The target is a peptide ABC transporter substrate-binding protein from Nostocales, possibly one domain of it: MFVIPNIIFRLTLMNKSSLPSMQPDPDREPVSFLVIGSRQTVTSTIHTLYKMGFAEISEWSPLLAASEPGKVMKILTRSVPTS

The starting antibody Fv has a heavy chain (HC) and a light chain (LC), each numbered sequentially: VH: EVQLVESGGGLVQPGGSLRLSCAASGFTVSGNVMNWVRQAPGKGLEWVGEIFSNDDLETTHYAESVKGRFTISRDDSKNSLYLQMNSLKTEDTAVYYCARRSVVGRLQRRGGDNENPWGQGTTVTVSS VL: DIVMTQTPLSLSVTPGQPASISCKSSQSLLDIDGTSALNWVLQKPGQSPQRLIYEASNRDSGVPDRFSGSGSGTDFTLKISRVEAEDVGVYYCMQEYVLATFGQGTKLEIK

Computed backbone of the complex, before any changes:
Amino acid sequence: MFVIPNIIFRLTLMNKSSLPSMQPDPDREPVSFLVIGSRQTVTSTIHTLYKMGFAEISEWSPLLAASEPGKVMKILTRSVPTS
Amino acid sequence: EVQLVESGGGLVQPGGSLRLSCAASGFTVSGNVMNWVRQAPGKGLEWVGEIFSNDDLETTHYAESVKGRFTISRDDSKNSLYLQMNSLKTEDTAVYYCARRSVVGRLQRRGGDNENPWGQGTTVTVSS
Amino acid sequence: DIVMTQTPLSLSVTPGQPASISCKSSQSLLDIDGTSALNWVLQKPGQSPQRLIYEASNRDSGVPDRFSGSGSGTDFTLKISRVEAEDVGVYYCMQEYVLATFGQGTKLEIK
Repeated sequence: MFVIPNIIFRLTLMNKSSLPSMQPDPDREPVSFLVIGSRQTVTSTIHTLYKMGFAEISEWSPLLAASEPGKVMKILTRSVPTS
Repeated sequence: EVQLVESGGGLVQPGGSLRLSCAASGFTVSGNVMNWVRQAPGKGLEWVGEIFSNDDLETTHYAESVKGRFTISRDDSKNSLYLQMNSLKTEDTAVYYCARRSVVGRLQRRGGDNENPWGQGTTVTVSS
Repeated sequence: DIVMTQTPLSLSVTPGQPASISCKSSQSLLDIDGTSALNWVLQKPGQSPQRLIYEASNRDSGVPDRFSGSGSGTDFTLKISRVEAEDVGVYYCMQEYVLATFGQGTKLEIK
């Protein structure tokens, strides 16, 4: 987990029932990356991750409201090998 | 086919309670942002609140006019969401709709869902 | 909250003529991927609302191509190239950038 001031970068393993009708693949699992913070800092973090080659900007979800009032988030889900 | 069906509306006295339901088909409620929207007689559309959920995260947000009185919840086994309305006021009289937030599909340029219908709505009347 | 302001609030159009509705947001709706979280919704008399346009310019399935959306950031326009009788109703712009907010609506009538 990476923590940047006013931003929480979180890794979450999602189960299959949370995803659209995807066939299970026993050699791969979904992982989610959450960027939570102010609108400005979430945007800046996504751009930084793009410059680092982590993800294309279009791979992230649209902006979502986070649980804390005034905070927002973006989510990226990837299929990763289990071994 | 994507469908949303609201139910549970009716006549209730001020101070009363009512629970609305929204049954979804053609997509899963989990992983989507779902909204409640209302329309008072002769008025425009007004956002009431939203719920987003996945395995480890559930967020809800409400318009100031309903905060503390209304609660949005979901039941994944029934692919449904609910609006619990307490301490009802005459100004809560409206047709209530549930709606899915646009642009949650991402395979077609991440916004590729070009079907996002509204339901028929359910009418709530708060009157003495 | 993001405030959505529509102009005009009422529009009377001769059939076959164009119509244009403006929508302005109090904050930018532009996401970093270049999309703007702006929908256009039509409510015909006696019916439930129906989405016409999403992400400012994408038509929903079954929406005639005489409807077009344009704009980015804070300024958006819905155009109907040739108004027809079935186009009567109230048009709302709606932001979904953070939570959701509707414009006041524009009532379209045939004269």

All structures are predicted, and binding outcomes are calculated from them rather than measured.

The first variant, HC F52V with LC S28Q, is strongly disfavored by the calculation. In the parent, HC Phe52 rests against target Leu64 and Ile75, while LC Ser28 only grazes target Arg39. Valine may be too short to cover that hydrophobic patch, but the variant has no reliable pose and the edits are not tested separately.

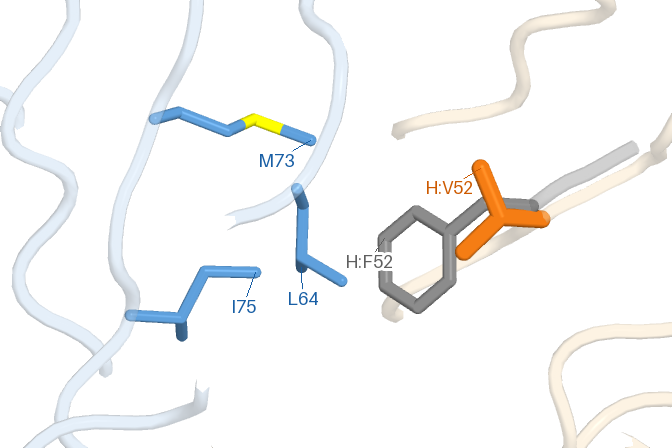
HC F52V overlaid on the parent pose near target Leu64, Met73 and Ile75, with the old side chain gray, the new one orange and target residues blue. In every panel, a dashed line is a polar contact in that particular model; only those that persist from model to model count as bonds in the text.

With LC D31Y and I32S, computed binding drops sharply. LC Asp31 forms a salt bridge with target Lys74, and LC Ile32 nestles against target Thr43, Ile46 and Ile57. Removing both the charge and the nonpolar bulk plausibly explains why no dependable pose emerges.

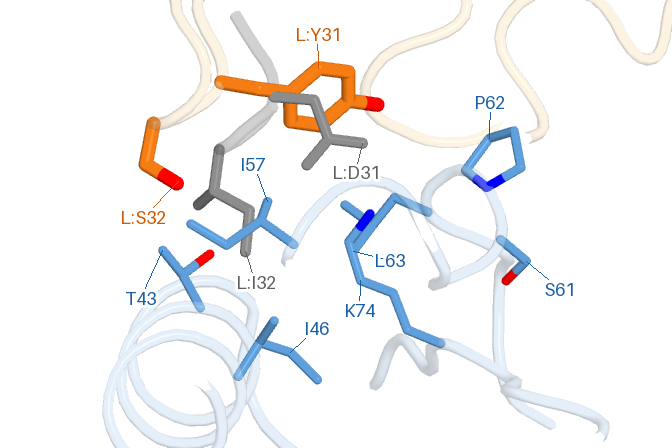
LC D31Y and I32S overlaid on the parent pose near target Thr43, Ile46, Ile57 and Lys74.

Pairing LC I32V with D33S is predicted to be harmful. LC Asp33 makes only marginal contact with target Ile57, whereas valine trims a carbon from the well-packed LC Ile32. Looser packing is a possible cause, although the new pose is uncertain.

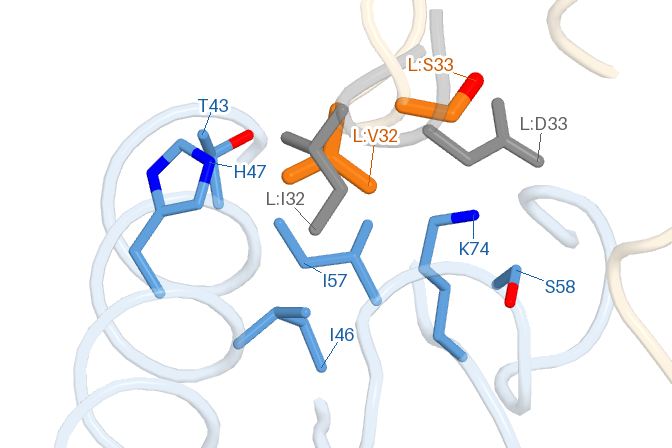
LC I32V and D33S beside target Thr43, Ile46, His47 and Ile57.

The calculation disfavors HC D55E with LC D33N. HC position 55 has no consistent target contact before or after. LC Asn33 gains a hydrogen bond to the backbone of target Gly53, but in a different pose, so this bond is not simply an addition to the parent's interface.

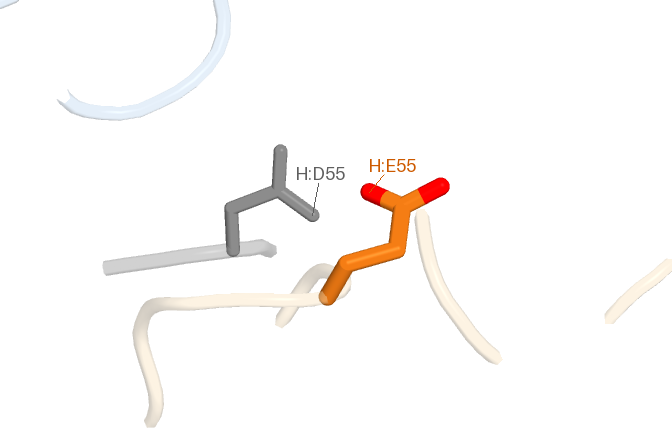
HC D55E, with the parent overlaid on the new pose and no target residue close enough to draw.

For HC R106K with LC V98T, computed binding goes up, and this variant replaces the starting design as parent. HC Arg106 lies against target Ser61, whereas HC Lys106 forms a backbone-to-backbone hydrogen bond with target Ser58. HC Leu107 gains the same kind of bond and contacts target Glu56, and HC Val103 reaches target Leu64. LC position 98 gives up target Leu63 and Val72, and LC Leu99 loses target Ala65. Better seating of CDR-H3 may outweigh these losses, but neither edit can be credited alone.

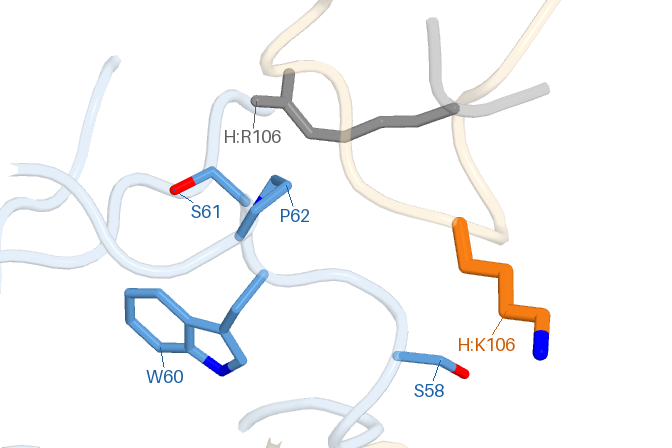
HC R106K beside target Ser58, Trp60, Ser61 and Pro62.

HC Q108H with LC Y97Q is predicted to be very harmful. HC Gln108 merely skims target Glu59, Leu76 and Thr77, while LC Tyr97 packs against target Arg39 and Leu63. Glutamine may replace the ring's nonpolar surface poorly, though there is no trustworthy pose to confirm this.

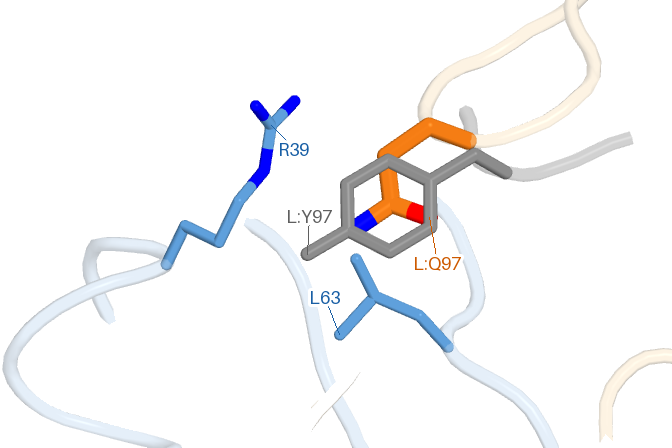
LC Y97Q beside target Arg39 and Leu63.

Combining HC E50I with LC I32L lowers computed binding greatly. HC Glu50 lightly touches target Ala65, and LC Ile32 in this parent contacts target Thr43, Ile46, Ile57 and Lys74. The variant cannot be placed reliably. Leucine preserves hydrophobicity, so its different branching may matter, but so may the lost HC charge.

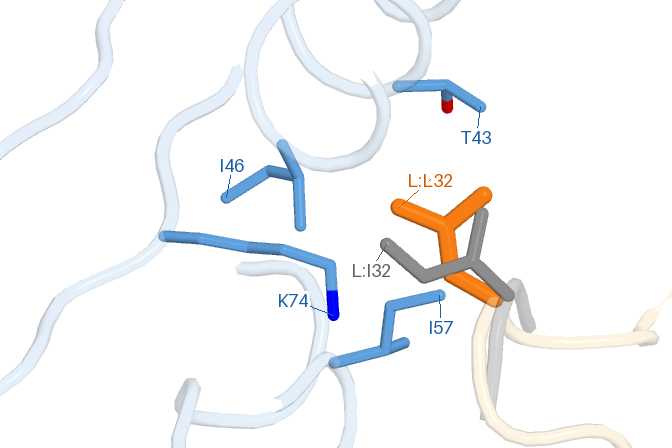
LC I32L overlaid on the parent pose near target Thr43, Ile46, Ile57 and Lys74.

The variant carrying HC L57I and LC D31Y is heavily disfavored by the calculation. Its pose is unresolved. The HC edit reshapes a side chain resting on target Met73, and the LC edit again removes the charge paired with target Lys74, a likely but unisolated cause.

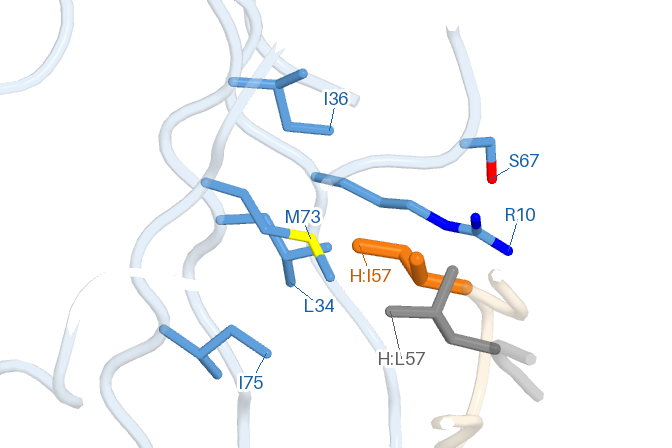
HC L57I overlaid on the parent pose near target Leu34, Ile36, Ser67 and Met73.

With HC K106R and LC Y97L, computed binding falls steeply. HC Arg106 lacks the backbone bond to target Ser58, and LC Leu97 keeps target Leu63 but loses Arg39. The pose shifts, separating HC Thr59, Val103 and Leu107 from target Ser67, Leu64 and Glu56, respectively. New contacts, including hydrogen bonds from the LC Ser28 and Leu30 backbones to target Arg39, apparently do not compensate.

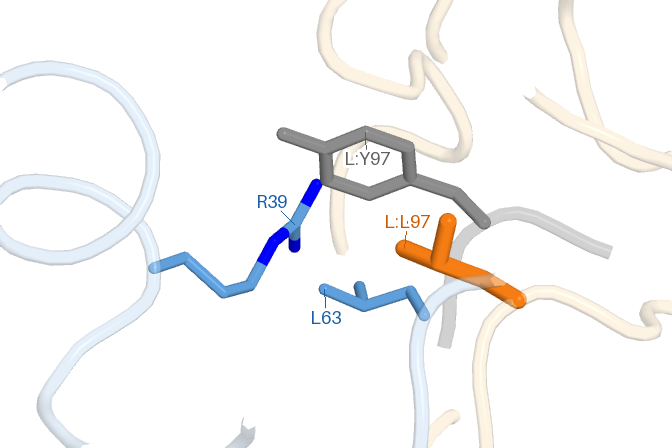
LC Y97L beside target Arg39 and Leu63.

HC L57Y with L107Y is predicted to be harmful. HC Tyr57 retains target Met73, adds Leu34 and Ile36, and hydrogen-bonds to Ser67. HC Tyr107, however, leaves target Glu56, Ser58 and Glu59 for Ser61 and Pro62, losing its backbone bond to Ser58. That loss may exceed the gains in CDR-H2.

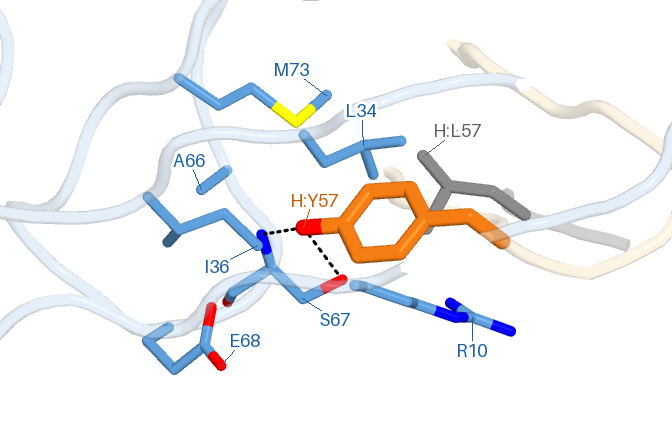
HC L57Y among target Leu34, Ile36, Ser67 and Met73.

The calculation strongly disfavors HC N54T with LC Q27D. HC Asn54 scarcely meets target Ser32, while LC Gln27 hydrogen-bonds to target Arg39. Aspartate offers a complementary charge but a shorter reach; without a credible pose, the contacts leave this result unexplained.

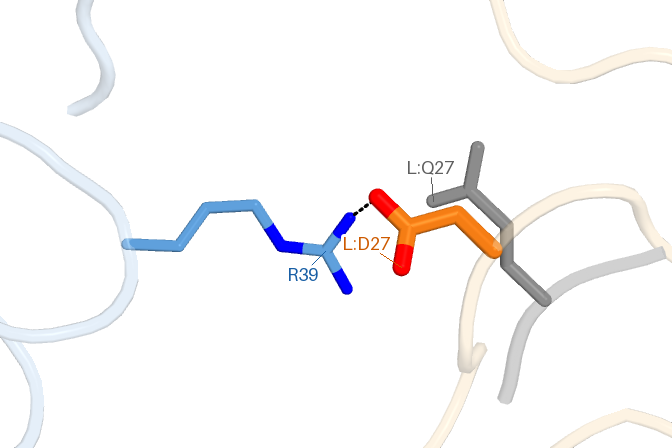
LC Q27D beside target Arg39.

HC G105V with LC Y97A sends computed binding far down. LC Ala97 hardly reaches target Arg39 and Leu63, and HC Val105 brushes only Ser61 of the target stretch from Ser58 to Ser61 that glycine skirts. The pose shifts, and HC Lys106 loses its bond to target Ser58. Lost LC packing and a displaced CDR-H3 could both contribute.

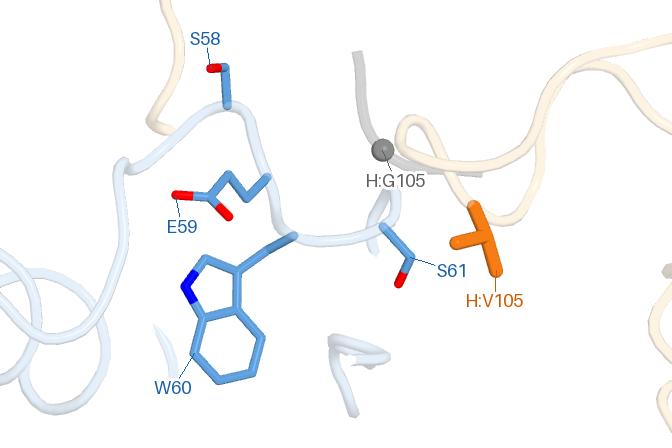
HC G105V beside target Ser58, Glu59, Trp60 and Ser61.

HC G105P with L107A is predicted to be helpful, and both edits are carried forward. HC Pro105 packs against target Glu59, Trp60 and Ser61, and its ring may also steady the loop. HC Ala107 loses target Glu56 but keeps Ser58 and Glu59, including the backbone bond, suggesting that bulk is unnecessary there. Elsewhere, the LC Ser28 backbone bonds to target Arg39 and LC Leu99 regains target Ala65, while LC Ile32 loses target Lys74.

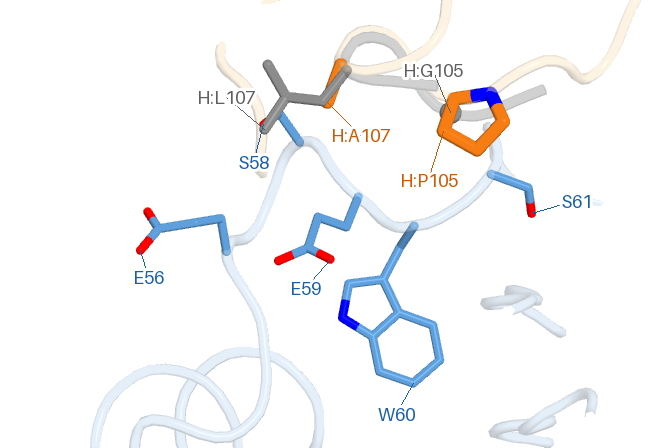
HC G105P and L107A along target Glu56, Ser58, Glu59, Trp60 and Ser61.

LC I32S with Y97L is strongly disfavored by the calculation. LC Ile32 now contacts target Thr43, Ile46, His47 and Ile57, a patch that small, polar serine probably covers poorly. Leucine also cannot reproduce the side-chain hydrogen bonding available to LC Tyr97, which bonds to target Arg39. No reliable pose is obtained.

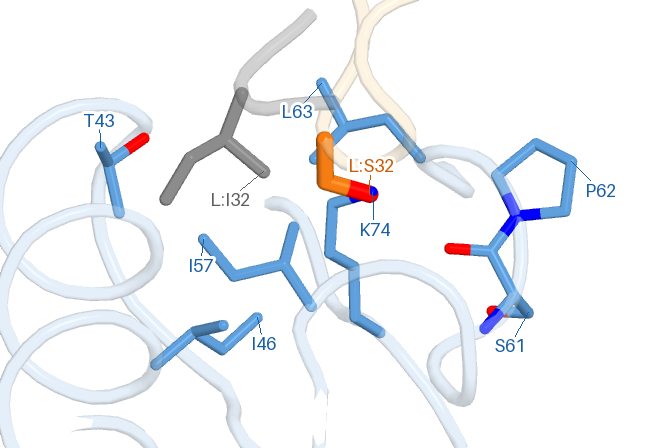
LC I32S overlaid on the parent pose near target Thr43, Ile46 and Ile57.

With HC D56L and LC Y97L, computed binding rises, giving a new parent. HC Asp56 only grazes target Ser32, whereas leucine packs against target Thr12. LC Leu97 loses the hydrogen bond but still contacts target Arg39 and Leu63. Tyrosine is therefore dispensable in this setting, which points toward LC I32S as the main liability in the preceding variant.

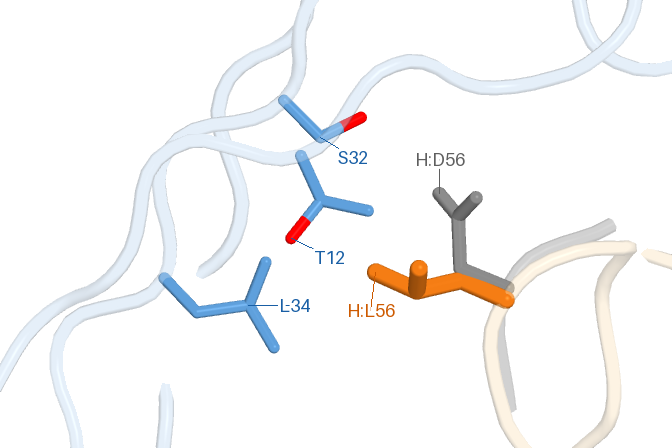
HC D56L near target Thr12, Ser32 and Leu34, with the parent overlaid on the new pose.

The reversions HC K106R and LC L97Y are together predicted to be harmless but no real gain, so the parent stays. HC Arg106 loses the backbone bond to target Ser58, while LC Tyr97 keeps leucine's packing partners. HC Leu56 and Val103 lose target Thr12 and Pro62, respectively, and LC Gln27 gains a hydrogen bond to target Arg39. The earlier steep fall with HC K106R and LC Y97L thus seems to depend on their combination or background.

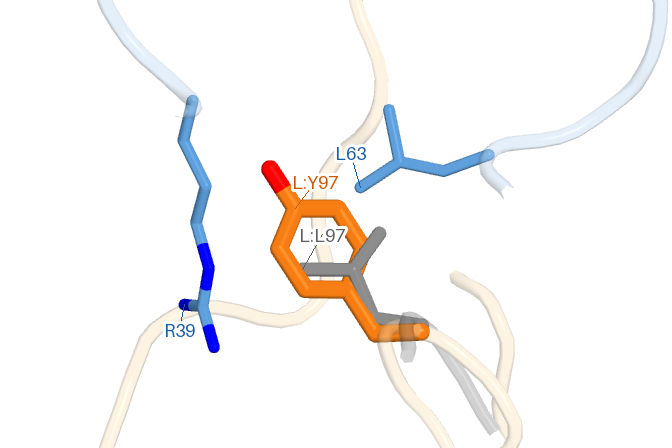
LC L97Y beside target Arg39 and Leu63.

The best design carries HC D56L, G105P, R106K and L107A with LC Y97L and V98T. Its computed binding is far above that of the start, and its interface is predicted with confidence.

Its sequence is: VH: EVQLVESGGGLVQPGGSLRLSCAASGFTVSGNVMNWVRQAPGKGLEWVGEIFSNDLLETTHYAESVKGRFTISRDDSKNSLYLQMNSLKTEDTAVYYCARRSVVPKAQRRGGDNENPWGQGTTVTVSS VL: DIVMTQTPLSLSVTPGQPASISCKSSQSLLDIDGTSALNWVLQKPGQSPQRLIYEASNRDSGVPDRFSGSGSGTDFTLKISRVEAEDVGVYYCMQELTLATFGQGTKLEIK

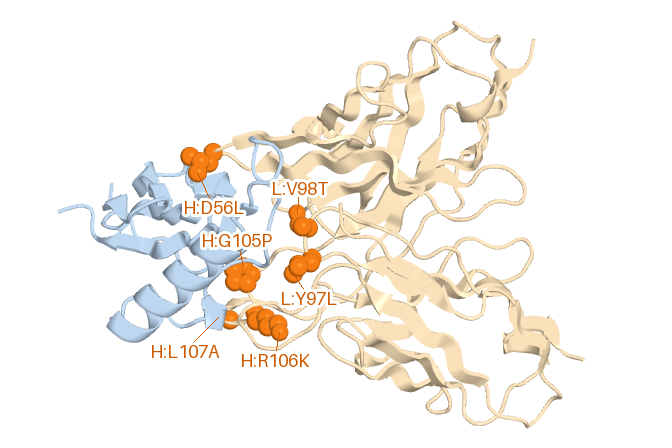
The final complex, with the target pale blue, the binder pale orange and side chains that differ from the start as orange spheres.

Overall, the predictions favor nonpolar packing supported by backbone hydrogen bonds and a salt bridge. On the LC, they favor keeping Ile32 against target Thr43, Ile46, His47 and Ile57, an aspartate at position 31 opposite target Lys74, and leucine or tyrosine at position 97 against target Arg39 and Leu63. In CDR-H2, the preferred design places HC Phe52 on target Leu64, Met73 and Ile75, with HC Leu56 on target Thr12 and HC Leu57 on target Met73. HC His61 and Arg101, never edited, bond to the backbones of target Ala66 and Leu63.

In CDR-H3, the favored arrangement lays HC Pro105 along target Glu59 to Ser61, while HC Lys106 and a compact Ala107 pair their backbones with target Ser58. The predictions argue against shrinking HC Phe52, replacing LC Asp31 or Ile32, placing alanine or glutamine at LC position 97, or putting tyrosine at HC position 107. Because every variant pairs two edits, these single-position preferences remain inferences.